# Nanobody substitutions against Helicobacter ganmani Cas1

The target is the CRISPR-associated endonuclease Cas1 from Helicobacter ganmani, possibly one domain of it.

Target sequence: MFDAAFRTLFLSTPARLSLEDKHLCIVQKDKESVKIPLVDILCVMLESHQITLTNALLNAFAQYKIILFACDESHLPSGLFMPFLGQFRGFKQ

Starting nanobody, numbered sequentially along the chain: QVQLQESGGGLVQAGGSLRLSCTTSGLTSSTRFLSWFRQAPGEEREFVGAIRRSGGFTDYADSVKGRFTISRDNAKNTFYLQMNSLKTEDTAVYYCAAGKIYFGGYSNFFDYWGQGTQVTVSS

In silico complex, binder last:
Amino acid sequence: MFDAAFRTLFLSTPARLSLEDKHLCIVQKDKESVKIPLVDILCVMLESHQITLTNALLNAFAQYKIILFACDESHLPSGLFMPFLGQFRGFKQ
Amino acid sequence: QVQLQESGGGLVQAGGSLRLSCTTSGLTSSTRFLSWFRQAPGEEREFVGAIRRSGGFTDYADSVKGRFTISRDNAKNTFYLQMNSLKTEDTAVYYCAAGKIYFGGYSNFFDYWGQGTQVTVSS
């Protein structure tokens, strides 16, 4: 089993998510942006109502086989996005 | 407003144990991650471990897995770092931190920090 917890991004606050040169760019109000190389991410948990993403980022998530979970108000996953071409990174036989 | 305060640092012999405490105040429910970091002289701050404030998630640096355990007491607004089988390389100033975003021990996501407590492990 891969170490999904270490490579999972949890977002529990409003943020704008976008793509910058193979990095996930995270912008919060009144804070410096943070960038994470997409190769480091297995999974993203959206645990706030006010998170926005660009379509370019979603396509990059598909390319890098990153799974995104949309969470409800109880912080339980209620939906997911995963790549067309694929299988989860640990799915392939 | 938001305050984090470490305590419990000190001098301990190698192989010994020590428990650090971090008392928190003013945290909102969106501050879901509690973490410990450490910094040795002349080195950059290093991730030690983190927990989800509500439970069900833990993460530890490889260098401390199996020796260190993070726990919390929500009634006291306090979380702990239990350090067992201490080594001289564990000598550092230990900081507690809290944040609303978590990824792989990145310190940039932690909004609130304590002042630090010194842990010294002698041989």

All structures and binding effects here are computed estimates, which only experiments could confirm.

## CDR3 and its neighbouring loops

The starting nanobody is the first template. In its CDR3, Lys100 pairs backbones with target Ser12 and touches Thr13, while Phe109 rests on target Ile26, Val34 and Ile36. Are K100H and F109R together deleterious to binding?

Result: Yes, severely so in the prediction. His100 keeps the lysine's contacts, but binder Ile101 loses target Thr13. Arg109 hydrogen-bonds to the target's Lys35 backbone and gives up Ile26. A charge may suit this hydrophobic patch poorly, though either substitution could be responsible.

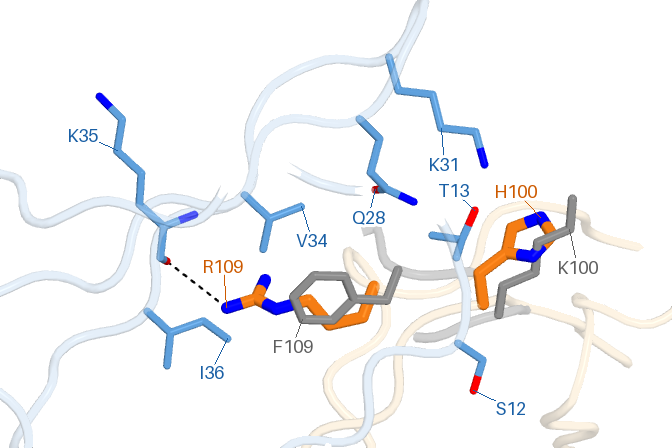
K100H and F109R near target Ser12, Thr13, Val34 and Ile36, with old side chains gray, new ones orange and target residues blue. Each close-up shows one of several predicted models, with close polar atoms joined by dashes; the text follows the consensus of the predictions, so the two can differ.

Tyr106 in CDR3 leans on target Ile36. Does Y106D reduce binding?

Result: No, predicted binding holds, and the template stays. Asp106 finds no lasting partner and binder Phe109 slips off target Ile26, so the tyrosine seems to contribute little.

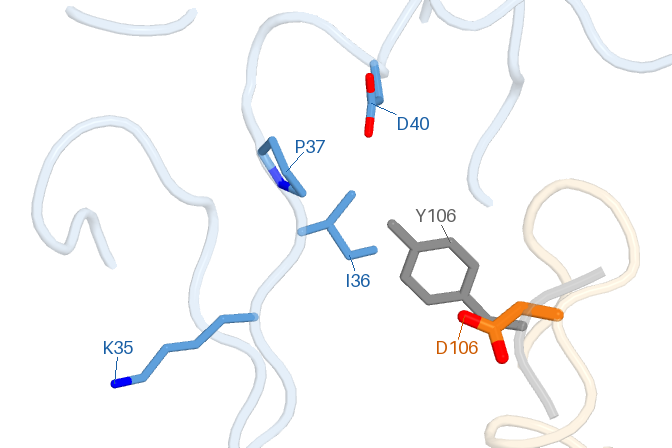
Y106D beside target Ile36, Pro37 and Asp40.

Ser30 in CDR1 grazes target Ser12, and Phe57 in CDR2 covers target Ala5 and Phe10. Would you expect S30R with F57H to loosen the binder's hold?

Result: No, the modelled hold is about the same, and neither is kept. Arg30 reaches target Pro14, His57 only brushes Ala5, and the binder's framework Phe47 meets target Phe6. Gains and losses may cancel.

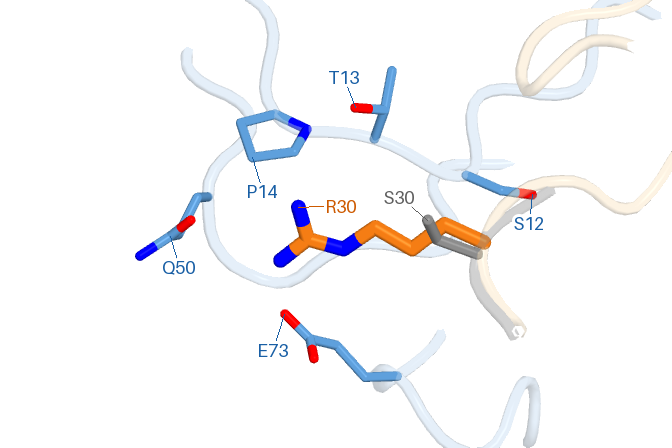
S30R near target Ser12, Thr13 and Pro14.

Phe103 in CDR3 nestles among target Arg7, Thr8, Leu9, Ile36, Asp40 and Ile41. Would F103W make a stronger or weaker binder?

Result: Neither; it is predicted to be comparable, so Phe103 stays. Trp103 touches the same residues, while binder Phe109 loses target Ile26. The site apparently accepts a larger ring without rewarding it.

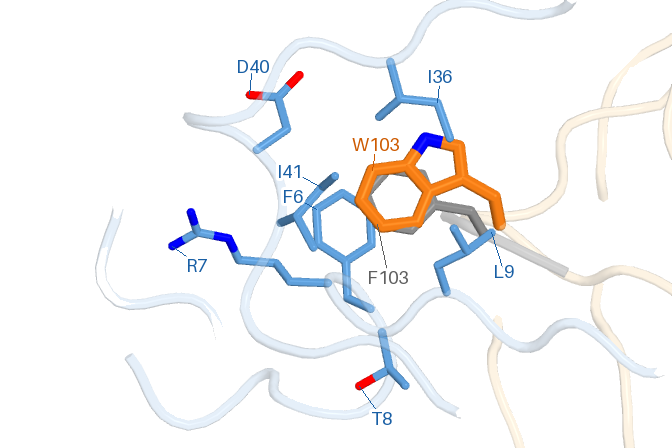
F103W among target Arg7, Leu9, Ile36 and Ile41.

Thr58 in CDR2 has no stable target contact, whereas Asp111 in CDR3 forms a salt bridge with target Lys31. What is your verdict on T58K with D111M: help, hindrance or neither?

Result: A predicted hindrance. Lys58 also lacks a partner, and Met111 merely lies against Lys31. The lost charge pair is the likelier cause, although the substitutions are not separated.

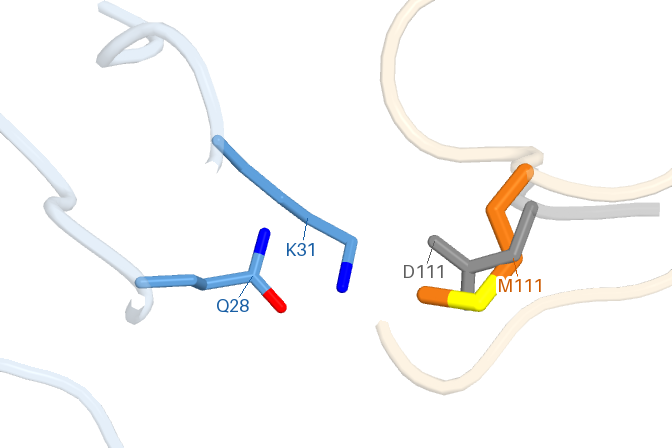
D111M beside target Gln28 and Lys31.

Ile101 in CDR3 fits against target Leu11, Thr13 and Gln28. Is I101Y deleterious to binding?

Result: Yes, the computed loss is large. The variant cannot be placed reliably on the target, so its contacts are unknown. Perhaps tyrosine is too long for a space that suits a compact, branched side chain.

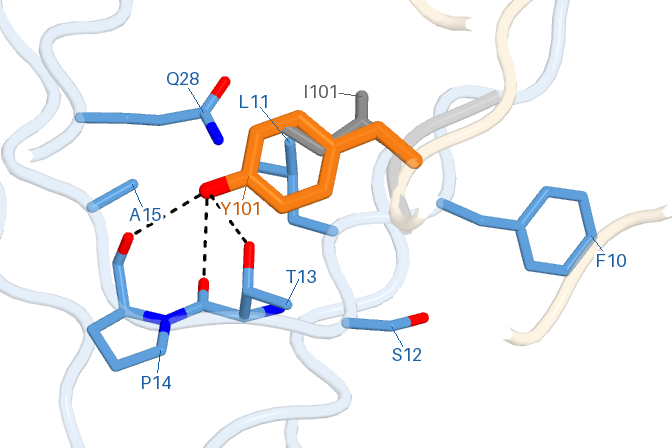
I101Y near target Leu11, Thr13 and Gln28.

## CDR1 beside target Ser12 and Phe10

The template's Ser30 only skims target Ser12. Does S30N reduce binding?

Result: No, it increases predicted binding, and this variant becomes the template. Asn30 hydrogen-bonds to the backbone of Ser12. Its amide probably reaches a partner that the shorter serine cannot engage well.

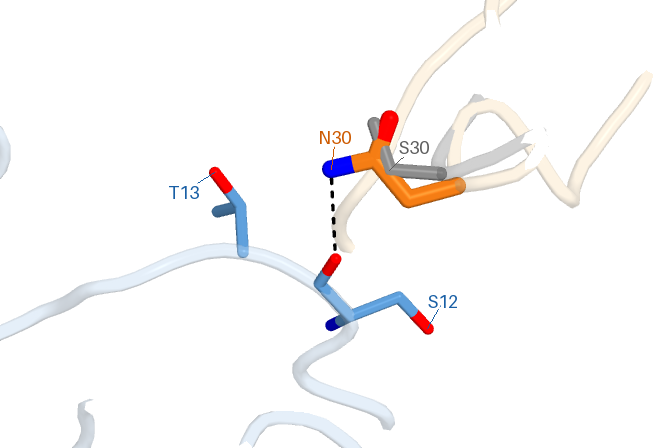
S30N beside target Ser12 and Thr13.

Asn30 now bonds to target Ser12, and Phe33, also in CDR1, lies against target Phe10. Would you expect N30S with F33V to loosen the hold?

Result: Yes, it loosens in the model. The hydrogen bond disappears and Val33 falls short of the target. Binder Arg52 and Asp59 pick up target Phe10 and Phe6, respectively, without making up the loss. Undoing S30N could explain the decline, leaving the cost of F33V uncertain.

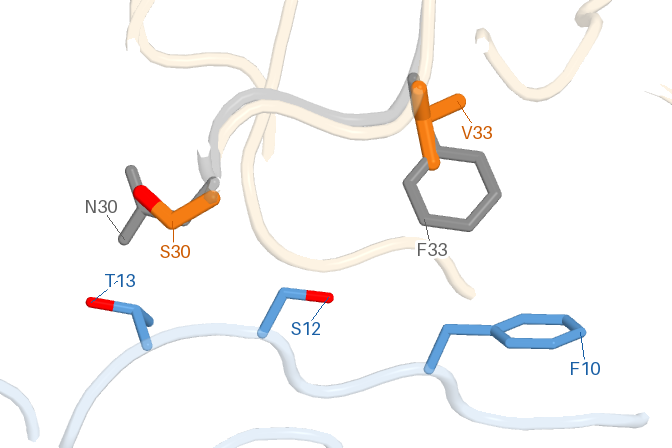
N30S and F33V near target Phe10, Ser12 and Thr13.

## CDR3 along the target's strands

Asn108 in CDR3 makes only glancing contact with target Val34. Would you call the N108R variant a stronger or weaker binder?

Result: Neither; the prediction is much as before, and the template stands. Arg108 lies along Val34 and hydrogen-bonds to the target's Lys35 backbone, but these additions bring no clear benefit here.

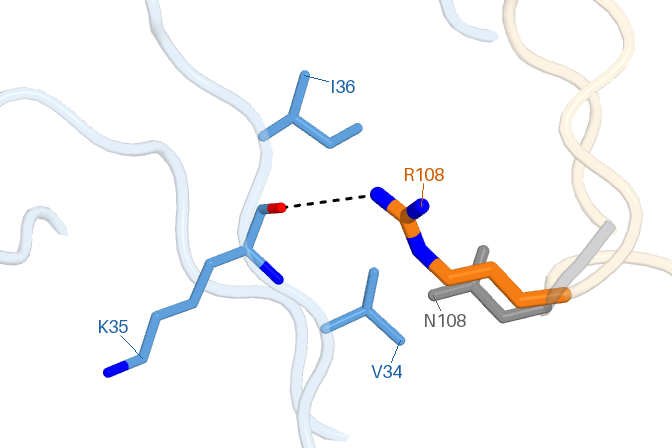
N108R beside target Val34, Lys35 and Ile36.

Binder Phe103 occupies the site lined by target Arg7, Thr8, Leu9, Ile36, Asp40 and Ile41. Is F103I a help, a hindrance or neither?

Result: A major hindrance, by prediction. Ile103 loses Thr8, Asp40 and Ile41, and binder Asn30 loses its bond to target Ser12. Binder Gly104 and Tyr106 gain contacts with target Arg7, which do not compensate. Since tryptophan is tolerated, the site seems to need a broad ring, beyond hydrophobicity alone.

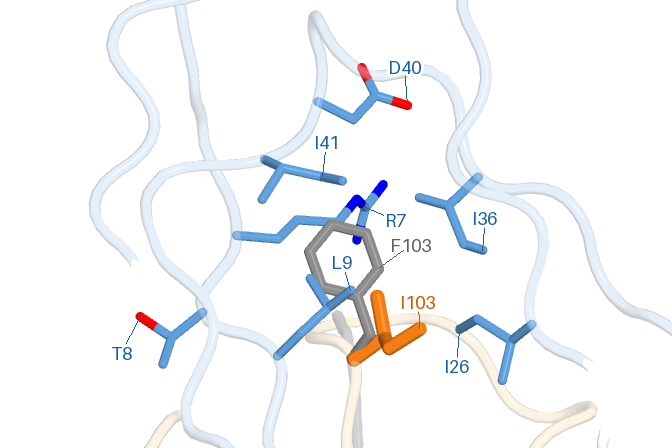
F103I among target Arg7, Leu9, Ile36, Asp40 and Ile41.

Asp59 in CDR2 sits near the like charge of target Asp3, and binder Phe109 covers target Ile26, Val34 and Ile36. Are D59M and F109W together deleterious?

Result: Yes, they are predicted to be. Met59 removes the repulsion and touches target Asp3, Ala5 and Phe6, while Trp109 keeps the phenylalanine's partners. These contacts do not explain the decline, and neither substitution can be singled out.

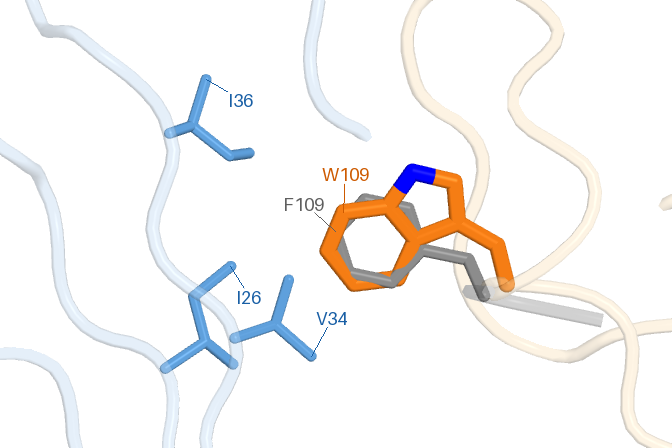
F109W against target Ile26, Val34 and Ile36.

Binder Lys100 pairs backbones with target Ser12 and rests against Thr13. Does K100Y reduce binding?

Result: Yes, it sharply reduces predicted binding. Tyr100 retains both contacts, but binder Asn30 loses its bond to Ser12. The earlier histidine variant also fared poorly, so a rigid ring may fit here less well than flexible lysine.

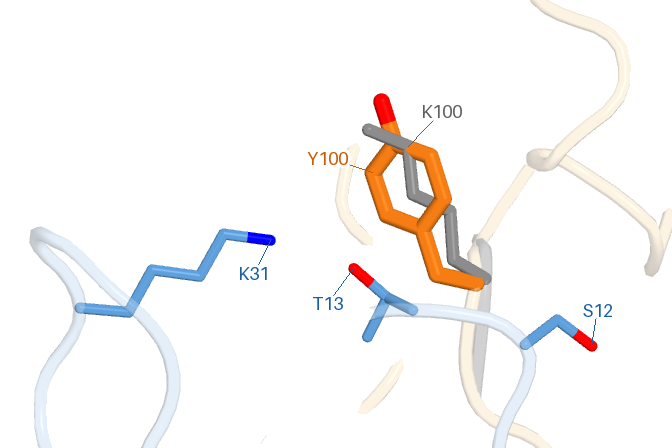
K100Y near target Ser12, Thr13 and Lys31.

In this template, Tyr106 just brushes target Ile36, Pro37 and Asp40, and Asn108 grazes target Val34. Would you expect Y106D with N108R to loosen the hold?

Result: No, the predicted hold tightens, and both enter the template. Asp106 has no persistent target contact, while Arg108 again lies on Val34 and bonds to the Lys35 backbone. Each was neutral alone, although Y106D was tried before S30N. Their opposite charges might steady the loop, but the target contacts do not show why the pair does better.

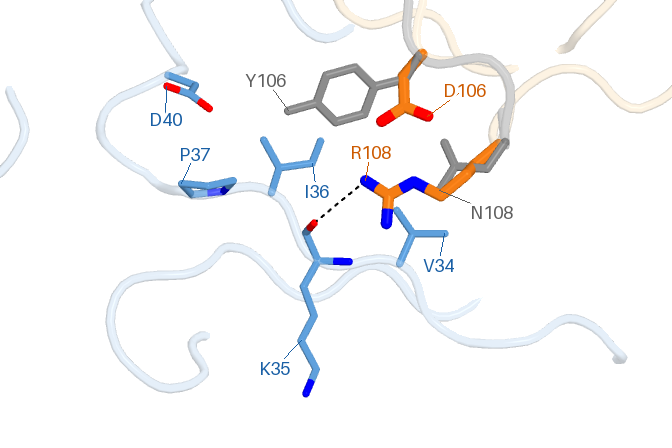
Y106D and N108R near target Val34, Lys35, Ile36 and Asp40.

Arg52 in CDR2 forms a salt bridge with target Glu47, and binder Phe103 fills the site around target Leu9, Ile36 and Ile41. Would R52S with F103G give a stronger or weaker binder?

Result: Far weaker, in the model. Ser52 loses touch with the target, and Gly103 offers only a backbone hydrogen bond to target Arg7. Binder Asp106 gains a salt bridge with that arginine, without rescuing the variant. Given F103I, the missing ring is the main suspect.

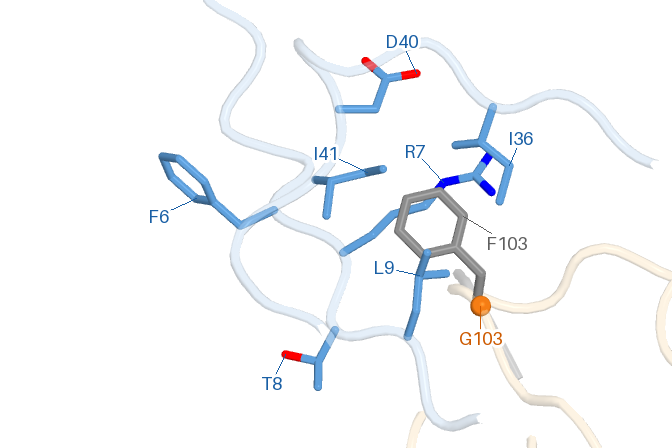
F103G among target Arg7, Leu9, Ile36 and Ile41.

## CDR1 and CDR2 around target Glu47 and Phe10

The template's Arg52 pairs with target Glu47. What is your verdict on R52L by itself?

Result: Neither help nor hindrance is predicted, and Arg52 stays. Leu52 makes no lasting target contact, so this salt bridge appears dispensable. That points further toward F103G as the previous variant's problem.

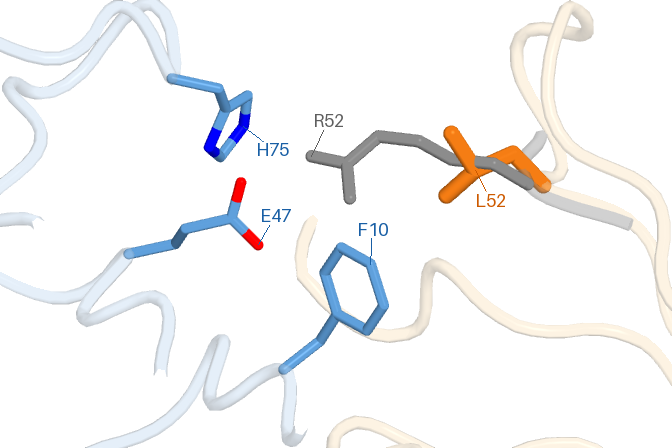
R52L near target Phe10, Glu47 and His75.

Arg32 in CDR1 touches target Ser12, hydrogen-bonds to His75 and forms a salt bridge with Glu47. Binder Arg108 engages target Val34 and the Lys35 backbone. Are R32E and R108I together deleterious?

Result: No, they are neutral in the prediction and are not adopted. Glu32 still touches Ser12 and His75 without the polar bonds, and Ile108 only skims Val34. Neither arginine seems essential, though opposing effects could be hidden.

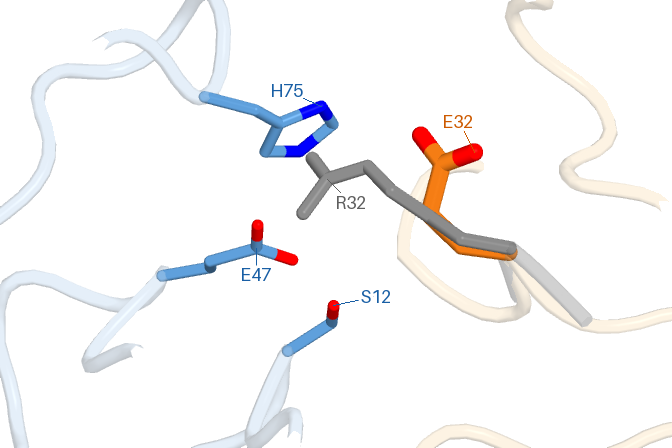
R32E near target Ser12, Glu47 and His75.

Binder Phe57 rests on target Ala5 and Phe10. Does F57I reduce binding?

Result: No, computed binding holds, leaving the template as it is. Ile57 keeps only Phe10, and binder Arg32 loses its salt bridge with target Glu47. An aromatic ring seems unnecessary at position 57.

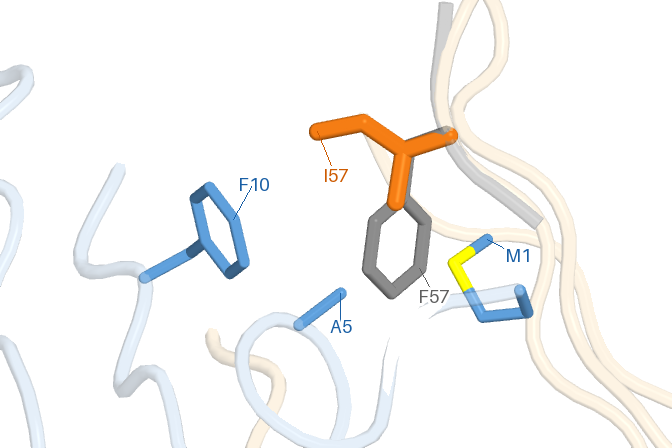
F57I near target Ala5 and Phe10.

Binder Arg32 contacts target Ser12, Glu47 and His75, while Phe57 covers target Ala5 and Phe10. Would you expect R32L with F57S to loosen the hold?

Result: No, it is predicted to tighten, and this variant becomes the template. Leu32 touches only Ser12, and Ser57 has no steady partner. However, binder Asn30 and Lys100 each gain a backbone hydrogen bond with Ser12. Smaller side chains may let the loops settle closer there, though neither substitution can take the credit alone.

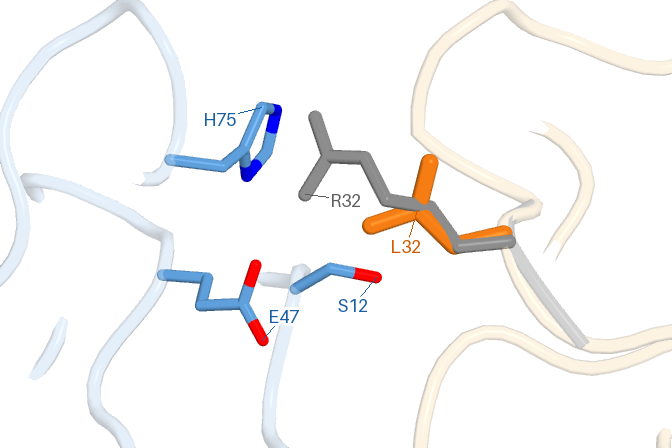
R32L near target Ser12, Glu47 and His75.

## The interface as a whole

The best design carries S30N, R32L, F57S, Y106D and N108R. It has a confidently modelled interface and is predicted to bind far better than the starting nanobody.

Final sequence: QVQLQESGGGLVQAGGSLRLSCTTSGLTSNTLFLSWFRQAPGEEREFVGAIRRSGGSTDYADSVKGRFTISRDNAKNTFYLQMNSLKTEDTAVYYCAAGKIYFGGDSRFFDYWGQGTQVTVSS

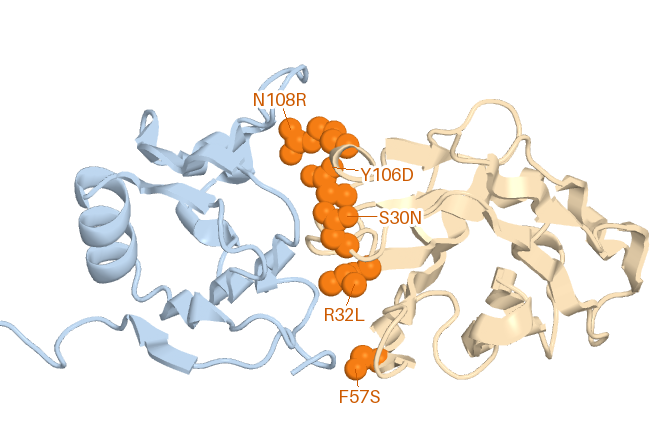
The final complex, with the target pale blue, the binder pale orange and side chains that differ from the start as orange spheres.

The predictions favor a binder whose CDR3 runs along the target's strands, with backbone pairing from Tyr102 to target Phe10 and from Lys100 to target Ser12. They favor lysine at 100, compact isoleucine at 101, and a broad aromatic at 103 against target Leu9, Ile36 and Ile41. Phe109 on the target's hydrophobic patch, Asp111 opposite target Lys31 and Phe33 on target Phe10 look worth keeping, although each was changed only alongside another residue.

Around this core, they favor Asn30 bonding to target Ser12, Asp106 together with Arg108, and Leu32 together with Ser57. Salt bridges to target Glu47 appear optional. The changes to avoid are rings at 100, tyrosine at 101, and a smaller, nonaromatic side chain at 103.